# Substitutions in a nanobody directed at a RelE/ParE family toxin

This site asks a binder to cover a nonpolar patch while accommodating charges of both signs around it. The target, a RelE/ParE family toxin from a type II toxin-antitoxin system of Alphaproteobacteria, presents leucine, valine and proline side chains between a basic helix and a pair of aspartates.

Target sequence: MIDEDRFRDQATLRAFLGERVRSLPETVARRAQNKLKLVYAANRLDDLAVPPGNRLEALRGDRRGRWSIRVNEQWRICFGWDGVRAVEIELVDYH

Starting nanobody (VHH): DVQLVESGGGLVQPGGSLRLSCAASESISIYLPMAWYRQGPGEQRELVAVIVGDDLTEYADSVKGRFTISRDNAKNMVYLLMSNLRPEDTAVYYCNRSRREPWGQGTQVTVSS

Structure prediction before any mutation:
Amino acid sequence: MIDEDRFRDQATLRAFLGERVRSLPETVARRAQNKLKLVYAANRLDDLAVPPGNRLEALRGDRRGRWSIRVNEQWRICFGWDGVRAVEIELVDYH
Amino acid sequence: DVQLVESGGGLVQPGGSLRLSCAASESISIYLPMAWYRQGPGEQRELVAVIVGDDLTEYADSVKGRFTISRDNAKNMVYLLMSNLRPEDTAVYYCNRSRREPWGQGTQVTVSS
Repeated sequence: MIDEDRFRDQATLRAFLGERVRSLPETVARRAQNKLKLVYAANRLDDLAVPPGNRLEALRGDRRGRWSIRVNEQWRICFGWDGVRAVEIELVDYH
Repeated sequence: DVQLVESGGGLVQPGGSLRLSCAASESISIYLPMAWYRQGPGEQRELVAVIVGDDLTEYADSVKGRFTISRDNAKNMVYLLMSNLRPEDTAVYYCNRSRREPWGQGTQVTVSS
């Protein structure tokens, strides 16, 4: 059973479920879904450092306590970490 | 505790091929990373290939185009197909869930004429 409350918005949840998201190019959608599934499944933050292309990064400033991984050069997945799992999961266009 | 056992290593000539196998003692979520690493003599262990899900893969630059990671989820197996092997591929190869302790015994690959 998917805990939908862990997602910050409906677009991210739809991308996770493999549903069409108009702002997300089809050429990126499968990769985004796989990485969203990875973020959802992880129970150690260090799991998200693999593969290295994730470029797991702690965010700074007013996003302190949040992390990101890269989907590609434009898209990232941002999330908080509550000690055991990702929360407030968000697929973000970083133009 | 999930146990991972590597096999399929051996002695092969340059240009040859081998397929390594990683047997897991129980089912692992396919959305967590499964990876192959290698450690040459006197070297640090390095990541070689990763698979997430069925088809999200990443490879070290040194093996791109020559190695293929794959999985058979019904059998709890992960594979590394190595082609066009070179002497510098000589190492002990390890599989791992992400990069978690403990590491298995690995399987030796030796590429030599």

Numbering is sequential along each chain and follows no antibody scheme. Target residues are always labelled as such, and all others belong to the binder. Every structure and binding effect here comes from computation rather than measurement.

At the start, CDR1 lies over the middle of the site. CDR2 spans the basic helix and the loop around target Pro51, while CDR3 meets the charged stretch from target Arg44 to Asp47. Each trial modifies the best design so far, called the parent, and is compared with it.

## Trial 1

With tryptophan in place of Tyr31 and alanine in place of Val50, the variant is predicted to be a better binder than the parent. The larger indole keeps tyrosine's contact with target Lys37 and also reaches target Asn34. Alanine gives up target Val50 but stays against target Pro51, and Glu58 gains contact with target Pro52. Wider coverage of the helix or a less crowded fit against the prolines could explain the gain. Both substitutions are carried forward.

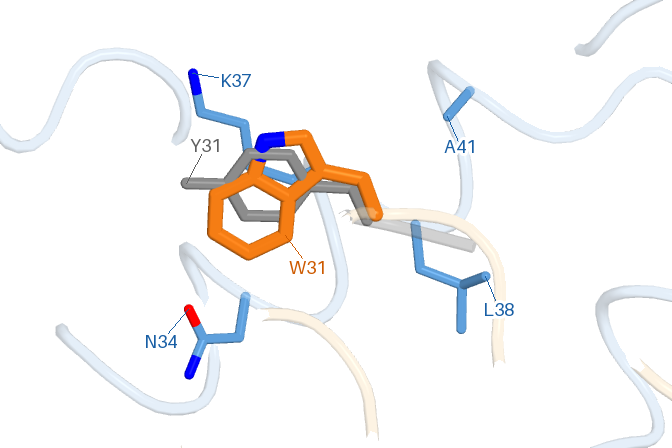
Tryptophan in place of Tyr31 near target Asn34 and Lys37, with the old side chain gray, the new one orange and target residues blue. The close-ups each come from a single predicted structure, whose polar contacts are dashed; the text goes by what most predictions agree on, which may be fewer bonds.

## Trial 2

With tyrosine in place of Trp31 and glutamate in place of Leu32, predicted affinity is reduced. Position 31 loses target Asn34. Leucine rests on target Ala41, whereas glutamate finds no stable partner, plausibly because a methyl group offers nothing to a carboxylate. The parent is retained.

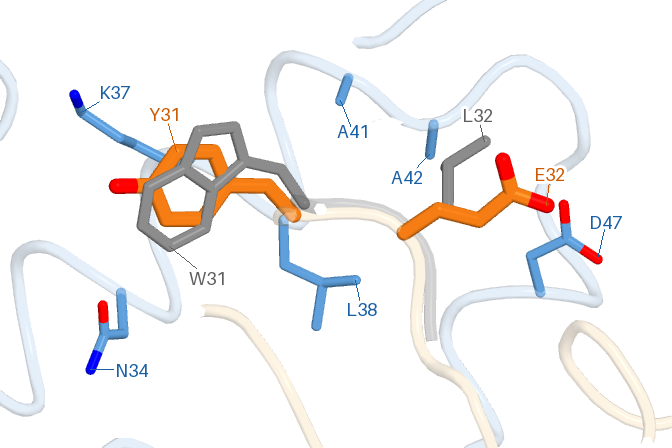
Tyrosine in place of Trp31 and glutamate in place of Leu32, near target Asn34, Lys37 and Ala41.

## Trial 3

With valine in place of Ala50 and asparagine in place of Arg100, modelled binding strength seems far lower than the parent's. Valine regains target Val50. Arg100 hydrogen-bonds to target Asn43, lies against target Arg44 despite their like charges, and forms a salt bridge with target Asp47. Asparagine instead bonds to target Asp46.

Ser98 also loses target Asp47 and Glu58 loses target Pro52, although Glu101 gains a salt bridge with target Arg44. This wider rearrangement may matter more than the missing arginine itself. Neither substitution is kept.

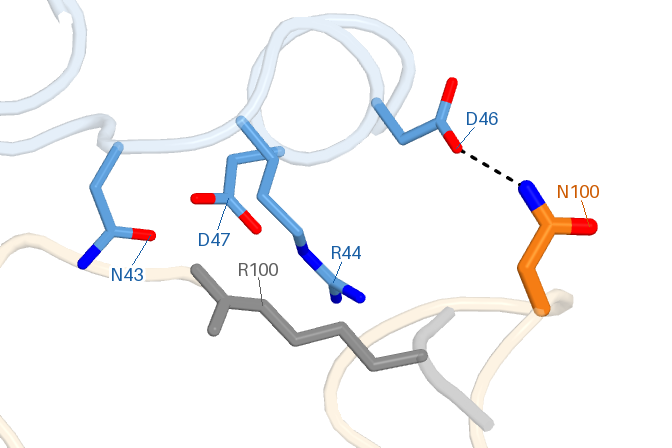
Asparagine in place of Arg100, near target Asn43, Arg44, Asp46 and Asp47.

## Trial 4

Putting lysine in place of both Arg99 and Arg100 is predicted to hurt binding greatly. Arg99 pairs with target Asp46 and touches target Val50, but Lys99 makes no lasting contact. Lys100 merely rests against target Asp46. Arg97 now pairs with target Asp47, close to the like charge of target Arg44, and Ser98 again loses its hydrogen bond. Conserving charge does not conserve the loop's contacts, perhaps because lysine lacks arginine's flat array of hydrogen-bond donors. The parent stands.

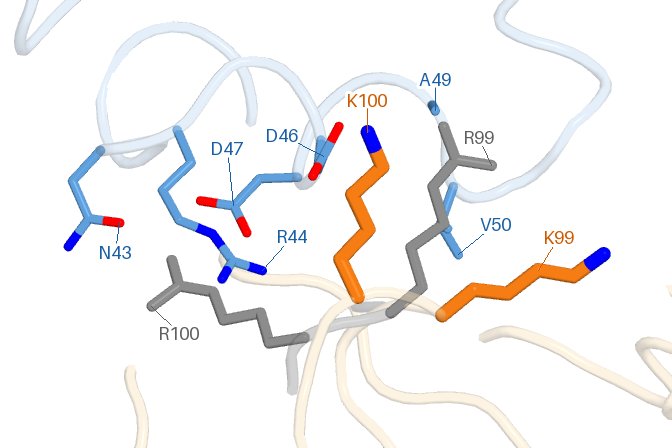
Lysine in place of Arg99 and Arg100, near target Arg44, Asp46, Asp47 and Val50.

## Trial 5

With tyrosine in place of Asp55 and isoleucine in place of Ser98, the variant is expected to be a much worse binder than the parent. Asp55 forms a salt bridge with target Arg30 and a hydrogen bond with target Asn34, while Ser98 bonds to target Asp47. Tyrosine lacks the charge and isoleucine the hydroxyl suited to these partners. The variant cannot be placed reliably on the target, so its contacts are unknown, and it is set aside.

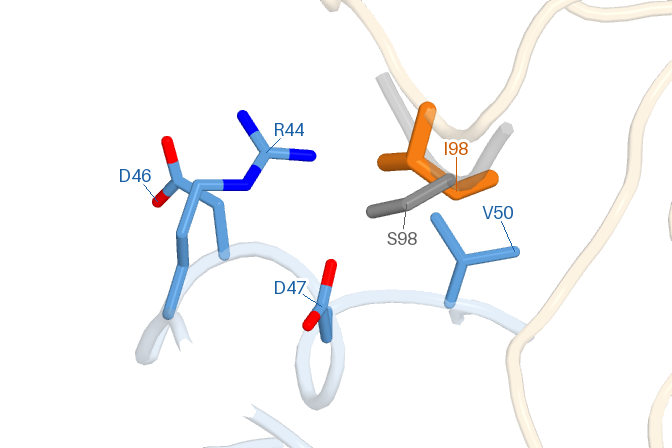
Isoleucine in place of Ser98, near target Arg44, Asp46 and Asp47.

## Trial 6

With tyrosine in place of Pro33 and threonine in place of Asp55, computed affinity is sharply reduced. The compact proline sits against target Leu38 and Val50, where a phenol ring may be too bulky. Neutral threonine cannot form the salt bridge with target Arg30. No dependable model of the complex emerges to test either explanation, and the parent is retained.

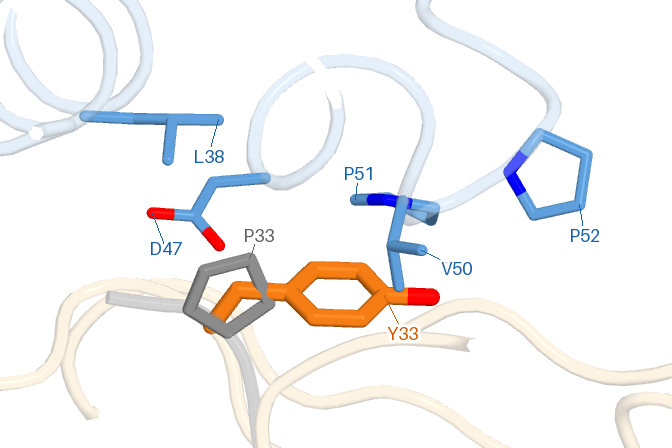
Tyrosine in place of Pro33, superimposed on the parent's pose near target Leu38 and Val50.

## Trial 7

With threonine in place of Leu56 and glycine in place of Ser98, predicted binding strength seems lower than the parent's. Leucine lies across target Arg31, Asn34 and Lys35, whereas threonine offers just a hydrogen bond to target Asn34. Glycine loses target Asp47 and only grazes target Val50, although Arg99 adds packing against target Asp46. Either loss could account for the decline, and neither substitution is kept.

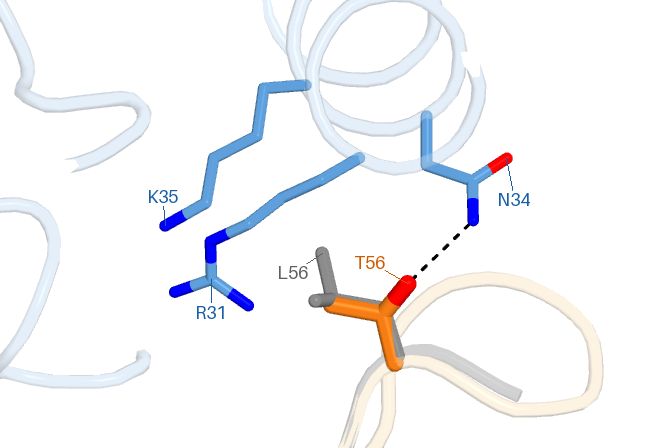
Threonine in place of Leu56, near target Arg31, Asn34 and Lys35.

## Trial 8

Introducing phenylalanine in place of Trp31 and asparagine in place of Arg100 hurts modelled binding severely. Phenylalanine keeps target Lys37 but not target Asn34. Asparagine turns to target Asp46, and as in trial 3, Ser98 leaves target Asp47, Glu58 leaves target Pro52 and Glu101 pairs with target Arg44. The recurrence casts suspicion on Asn100, though neither trial isolates it. The parent stands.

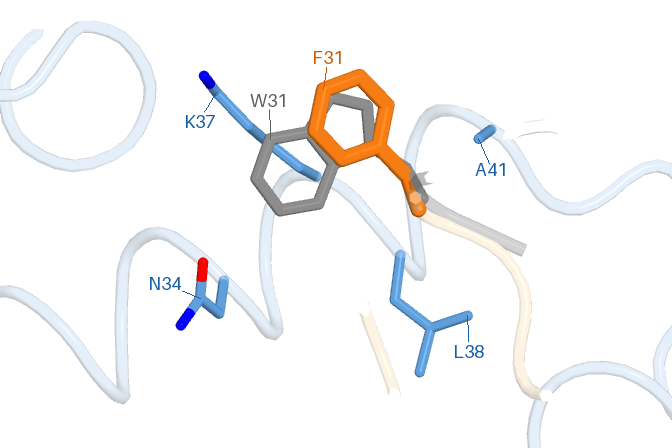
Phenylalanine in place of Trp31, near target Asn34 and Lys37.

## Trial 9

With aspartate in place of Glu58 and lysine in place of Arg99, the variant is predicted to be a far worse binder than the parent. Glu58 lies along target Pro51 and Pro52 and hydrogen-bonds to the backbone of target Gly53, while Arg99 pairs with target Asp46. Both substitutions preserve charge, suggesting that length or shape matters, but the modelled arrangement is too uncertain to show how. The variant is dropped.

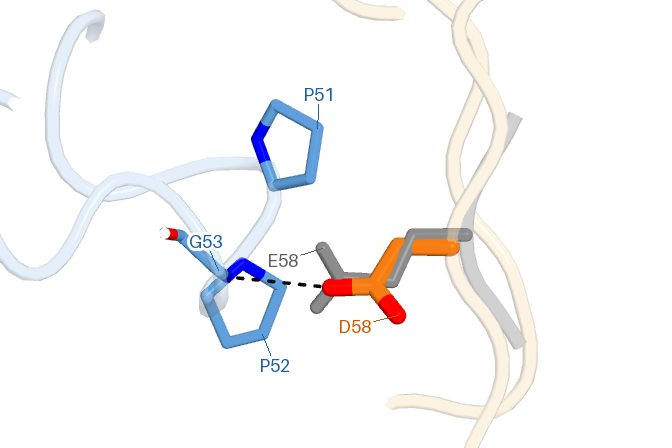
Aspartate in place of Glu58, near target Pro51, Pro52 and Gly53.

## Trial 10

With phenylalanine in place of Leu32 and arginine in place of Glu58, expected affinity is greatly reduced. The aromatic ring may fit poorly where leucine meets target Ala41, and an arginine side chain cannot act as glutamate does in accepting a hydrogen bond from target Gly53. These inferences rest on the parent, because the variant has no well-defined binding mode. The parent is retained.

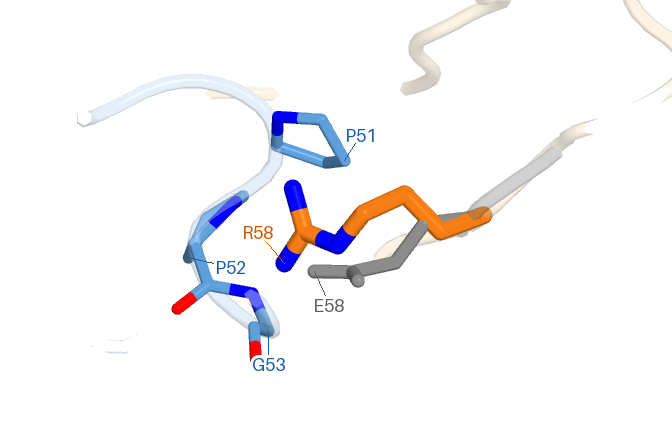
Arginine in place of Glu58, overlaid on the parent's pose near target Pro51, Pro52 and Gly53.

## Trial 11

With aspartate in place of Ser29 and serine in place of Arg100, computed binding strength seems about level with the parent's. Ser29 has no stable contact, and aspartate only brushes target Ala41. Ser100 retains just a faint touch on target Arg44. Arg99 loses target Asp46 and Val50, and Pro33 loses target Leu38, while Leu32 gains target Asp47 and Val52 gains target Pro51.

The contacts do not readily explain why these losses cost so little. Ser98 keeps its bond to target Asp47, unlike in the other replacements of Arg100, and Asp29 might offset a penalty. The parent stays in place.

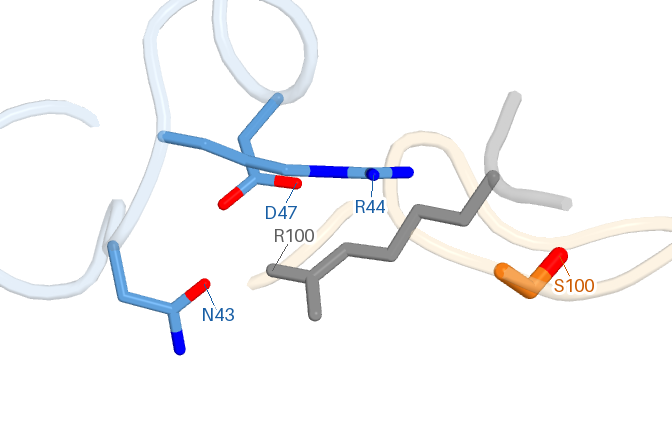
Serine in place of Arg100, near target Asn43, Arg44 and Asp47.

## Trial 12

Putting methionine in place of Pro33 and isoleucine in place of Glu58 is predicted to hurt binding badly. A long, flexible chain replaces the rigid ring beside target Leu38 and Val50, and isoleucine has no polar side-chain group for target Gly53. Either could be responsible, as the variant's position on the target is unresolved. Neither is kept.

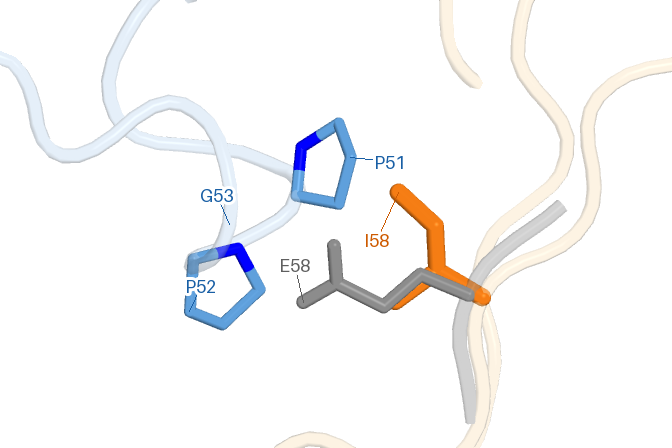
Isoleucine in place of Glu58, superimposed on the parent's pose near target Pro51, Pro52 and Gly53.

## Trial 13

With aspartate in place of Ser29 and tyrosine in place of Trp31, the variant is computed to be a better binder than the parent. The previously unengaged position 29 now skims target Ala41, while tyrosine keeps target Lys37 and loses target Asn34. These contacts do not account for the gain. Added negative charge might favor the basic helix at a distance, but the two effects are not separated. This variant becomes the parent.

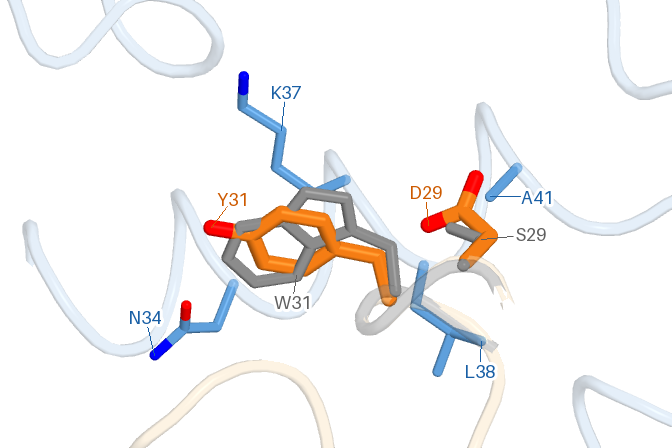
Aspartate in place of Ser29 and tyrosine in place of Trp31, near target Asn34, Lys37 and Ala41.

## Trial 14

With aspartate in place of both Glu58 and Ser98, predicted affinity is strongly reduced. Asp58 keeps target Pro51 and Gly53 and adds target Pro52, so the shorter chain can still reach. Asp98 gains a salt bridge with target Arg44 and backbone-mediated hydrogen bonds with target Arg44 and Asp47. However, it sets a negative charge beside target Asp47, serine's former partner, and Arg99 loses target Asp46 and Val50. Repulsion may outweigh the new bonds. The parent is retained.

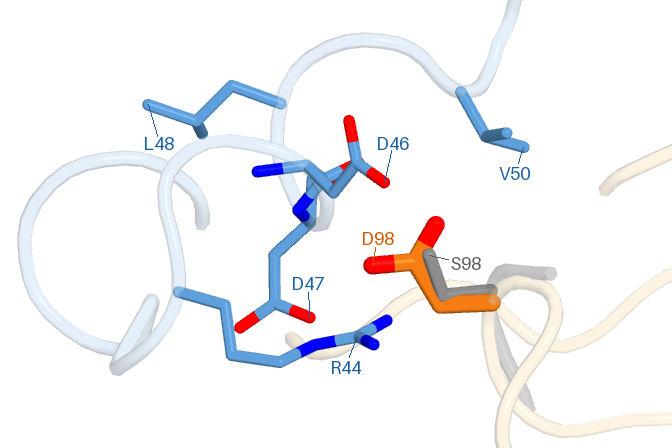
Aspartate in place of Ser98, near target Arg44, Asp46 and Asp47.

## Trial 15

With phenylalanine in place of Tyr31 and serine in place of Leu56, modelled binding strength seems much lower than the parent's. Phenylalanine lacks the hydroxyl but still meets target Lys37. Serine touches target Asn34 and loses target Arg31 and Lys35. As in trial 7, a small polar residue probably covers those long side chains less well than leucine, though the missing tyrosine hydroxyl may also matter. The variant is set aside.

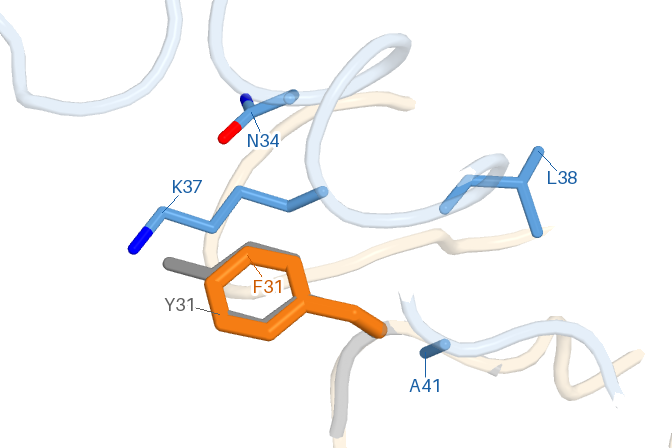
Phenylalanine in place of Tyr31, near target Asn34 and Lys37.

## Trial 16

Introducing isoleucine in place of Tyr31 and aspartate in place of Glu58 is expected to hurt binding greatly. The substitutions remove the aromatic face against target Lys37 and shorten the side chain that bonds to target Gly53. The complex is too uncertain for new contacts to be assigned. Asp58 has fared poorly each time, but always alongside another change. The parent stands.

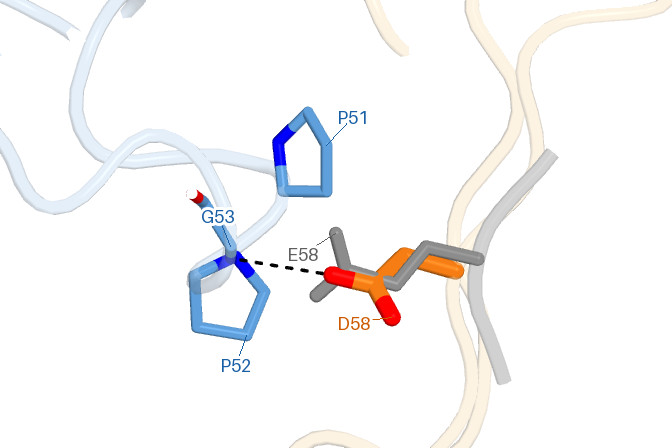
Aspartate in place of Glu58, beside target Pro51, Pro52 and Gly53.

## Trial 17

With phenylalanine in place of Leu32 and leucine in place of Pro33, the variant is predicted to be a far worse binder than the parent. Position 32 shifts from target Ala41 to target Lys37 and Leu38, while position 33 keeps target Val50 but loses target Leu38. Tyr31 loses target Lys37, and Ser98 no longer packs against target Asp47, although Val52 gains target Asn34 and Pro51. The larger side chains appear to displace existing packing, and neither is kept.

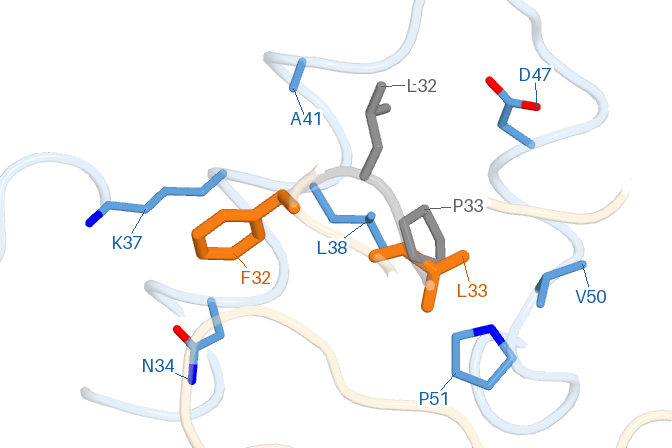
Phenylalanine in place of Leu32 and leucine in place of Pro33, near target Lys37, Leu38, Ala41 and Val50.

## The resulting design

The best design overall comes from trial 13: DVQLVESGGGLVQPGGSLRLSCAASESIDIYLPMAWYRQGPGEQRELVAAIVGDDLTEYADSVKGRFTISRDNAKNMVYLLMSNLRPEDTAVYYCNRSRREPWGQGTQVTVSS

It has a confidently modelled interface and is predicted to bind far better than the starting nanobody. Since position 31 has returned to tyrosine, it differs only by aspartate in place of Ser29 and alanine in place of Val50.

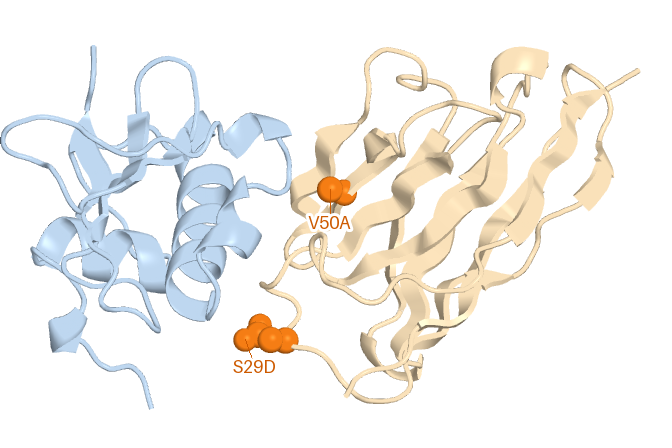
The whole final complex, with the target pale blue, the binder pale orange and the substituted side chains, Asp29 and Ala50, as orange spheres.

## What the predictions favor

At the nonpolar center, the predictions favor hydrophobic side chains of modest size: Leu32 on target Ala41, Pro33 and Val52 on target Leu38, Ala50 on target Pro51, and framework Leu47 on target Pro52. Glutamate is preferred at 58, bonding to target Gly53. Along the basic helix, they favor tyrosine or tryptophan at 31, leucine at 56 and aspartate at 55, opposite target Arg30. Asp29 belongs to the best combination despite making little contact.

In CDR3, the preferred arrangement has the small, neutral Ser98 bonded to target Asp47, with Arg99 and Arg100 pairing with target Asp46 and Asp47. One variant loses both salt bridges with little net change, whereas every variant that disturbs Ser98 is predicted to bind less well.

The predictions argue against extra bulk at 32 and 33, negative charge at 32 or 98, small polar residues at 56, replacement of Asp55 or Glu58, lysine at 99, and lysine or asparagine at 100. Because the substitutions come in pairs, each of these preferences remains an inference.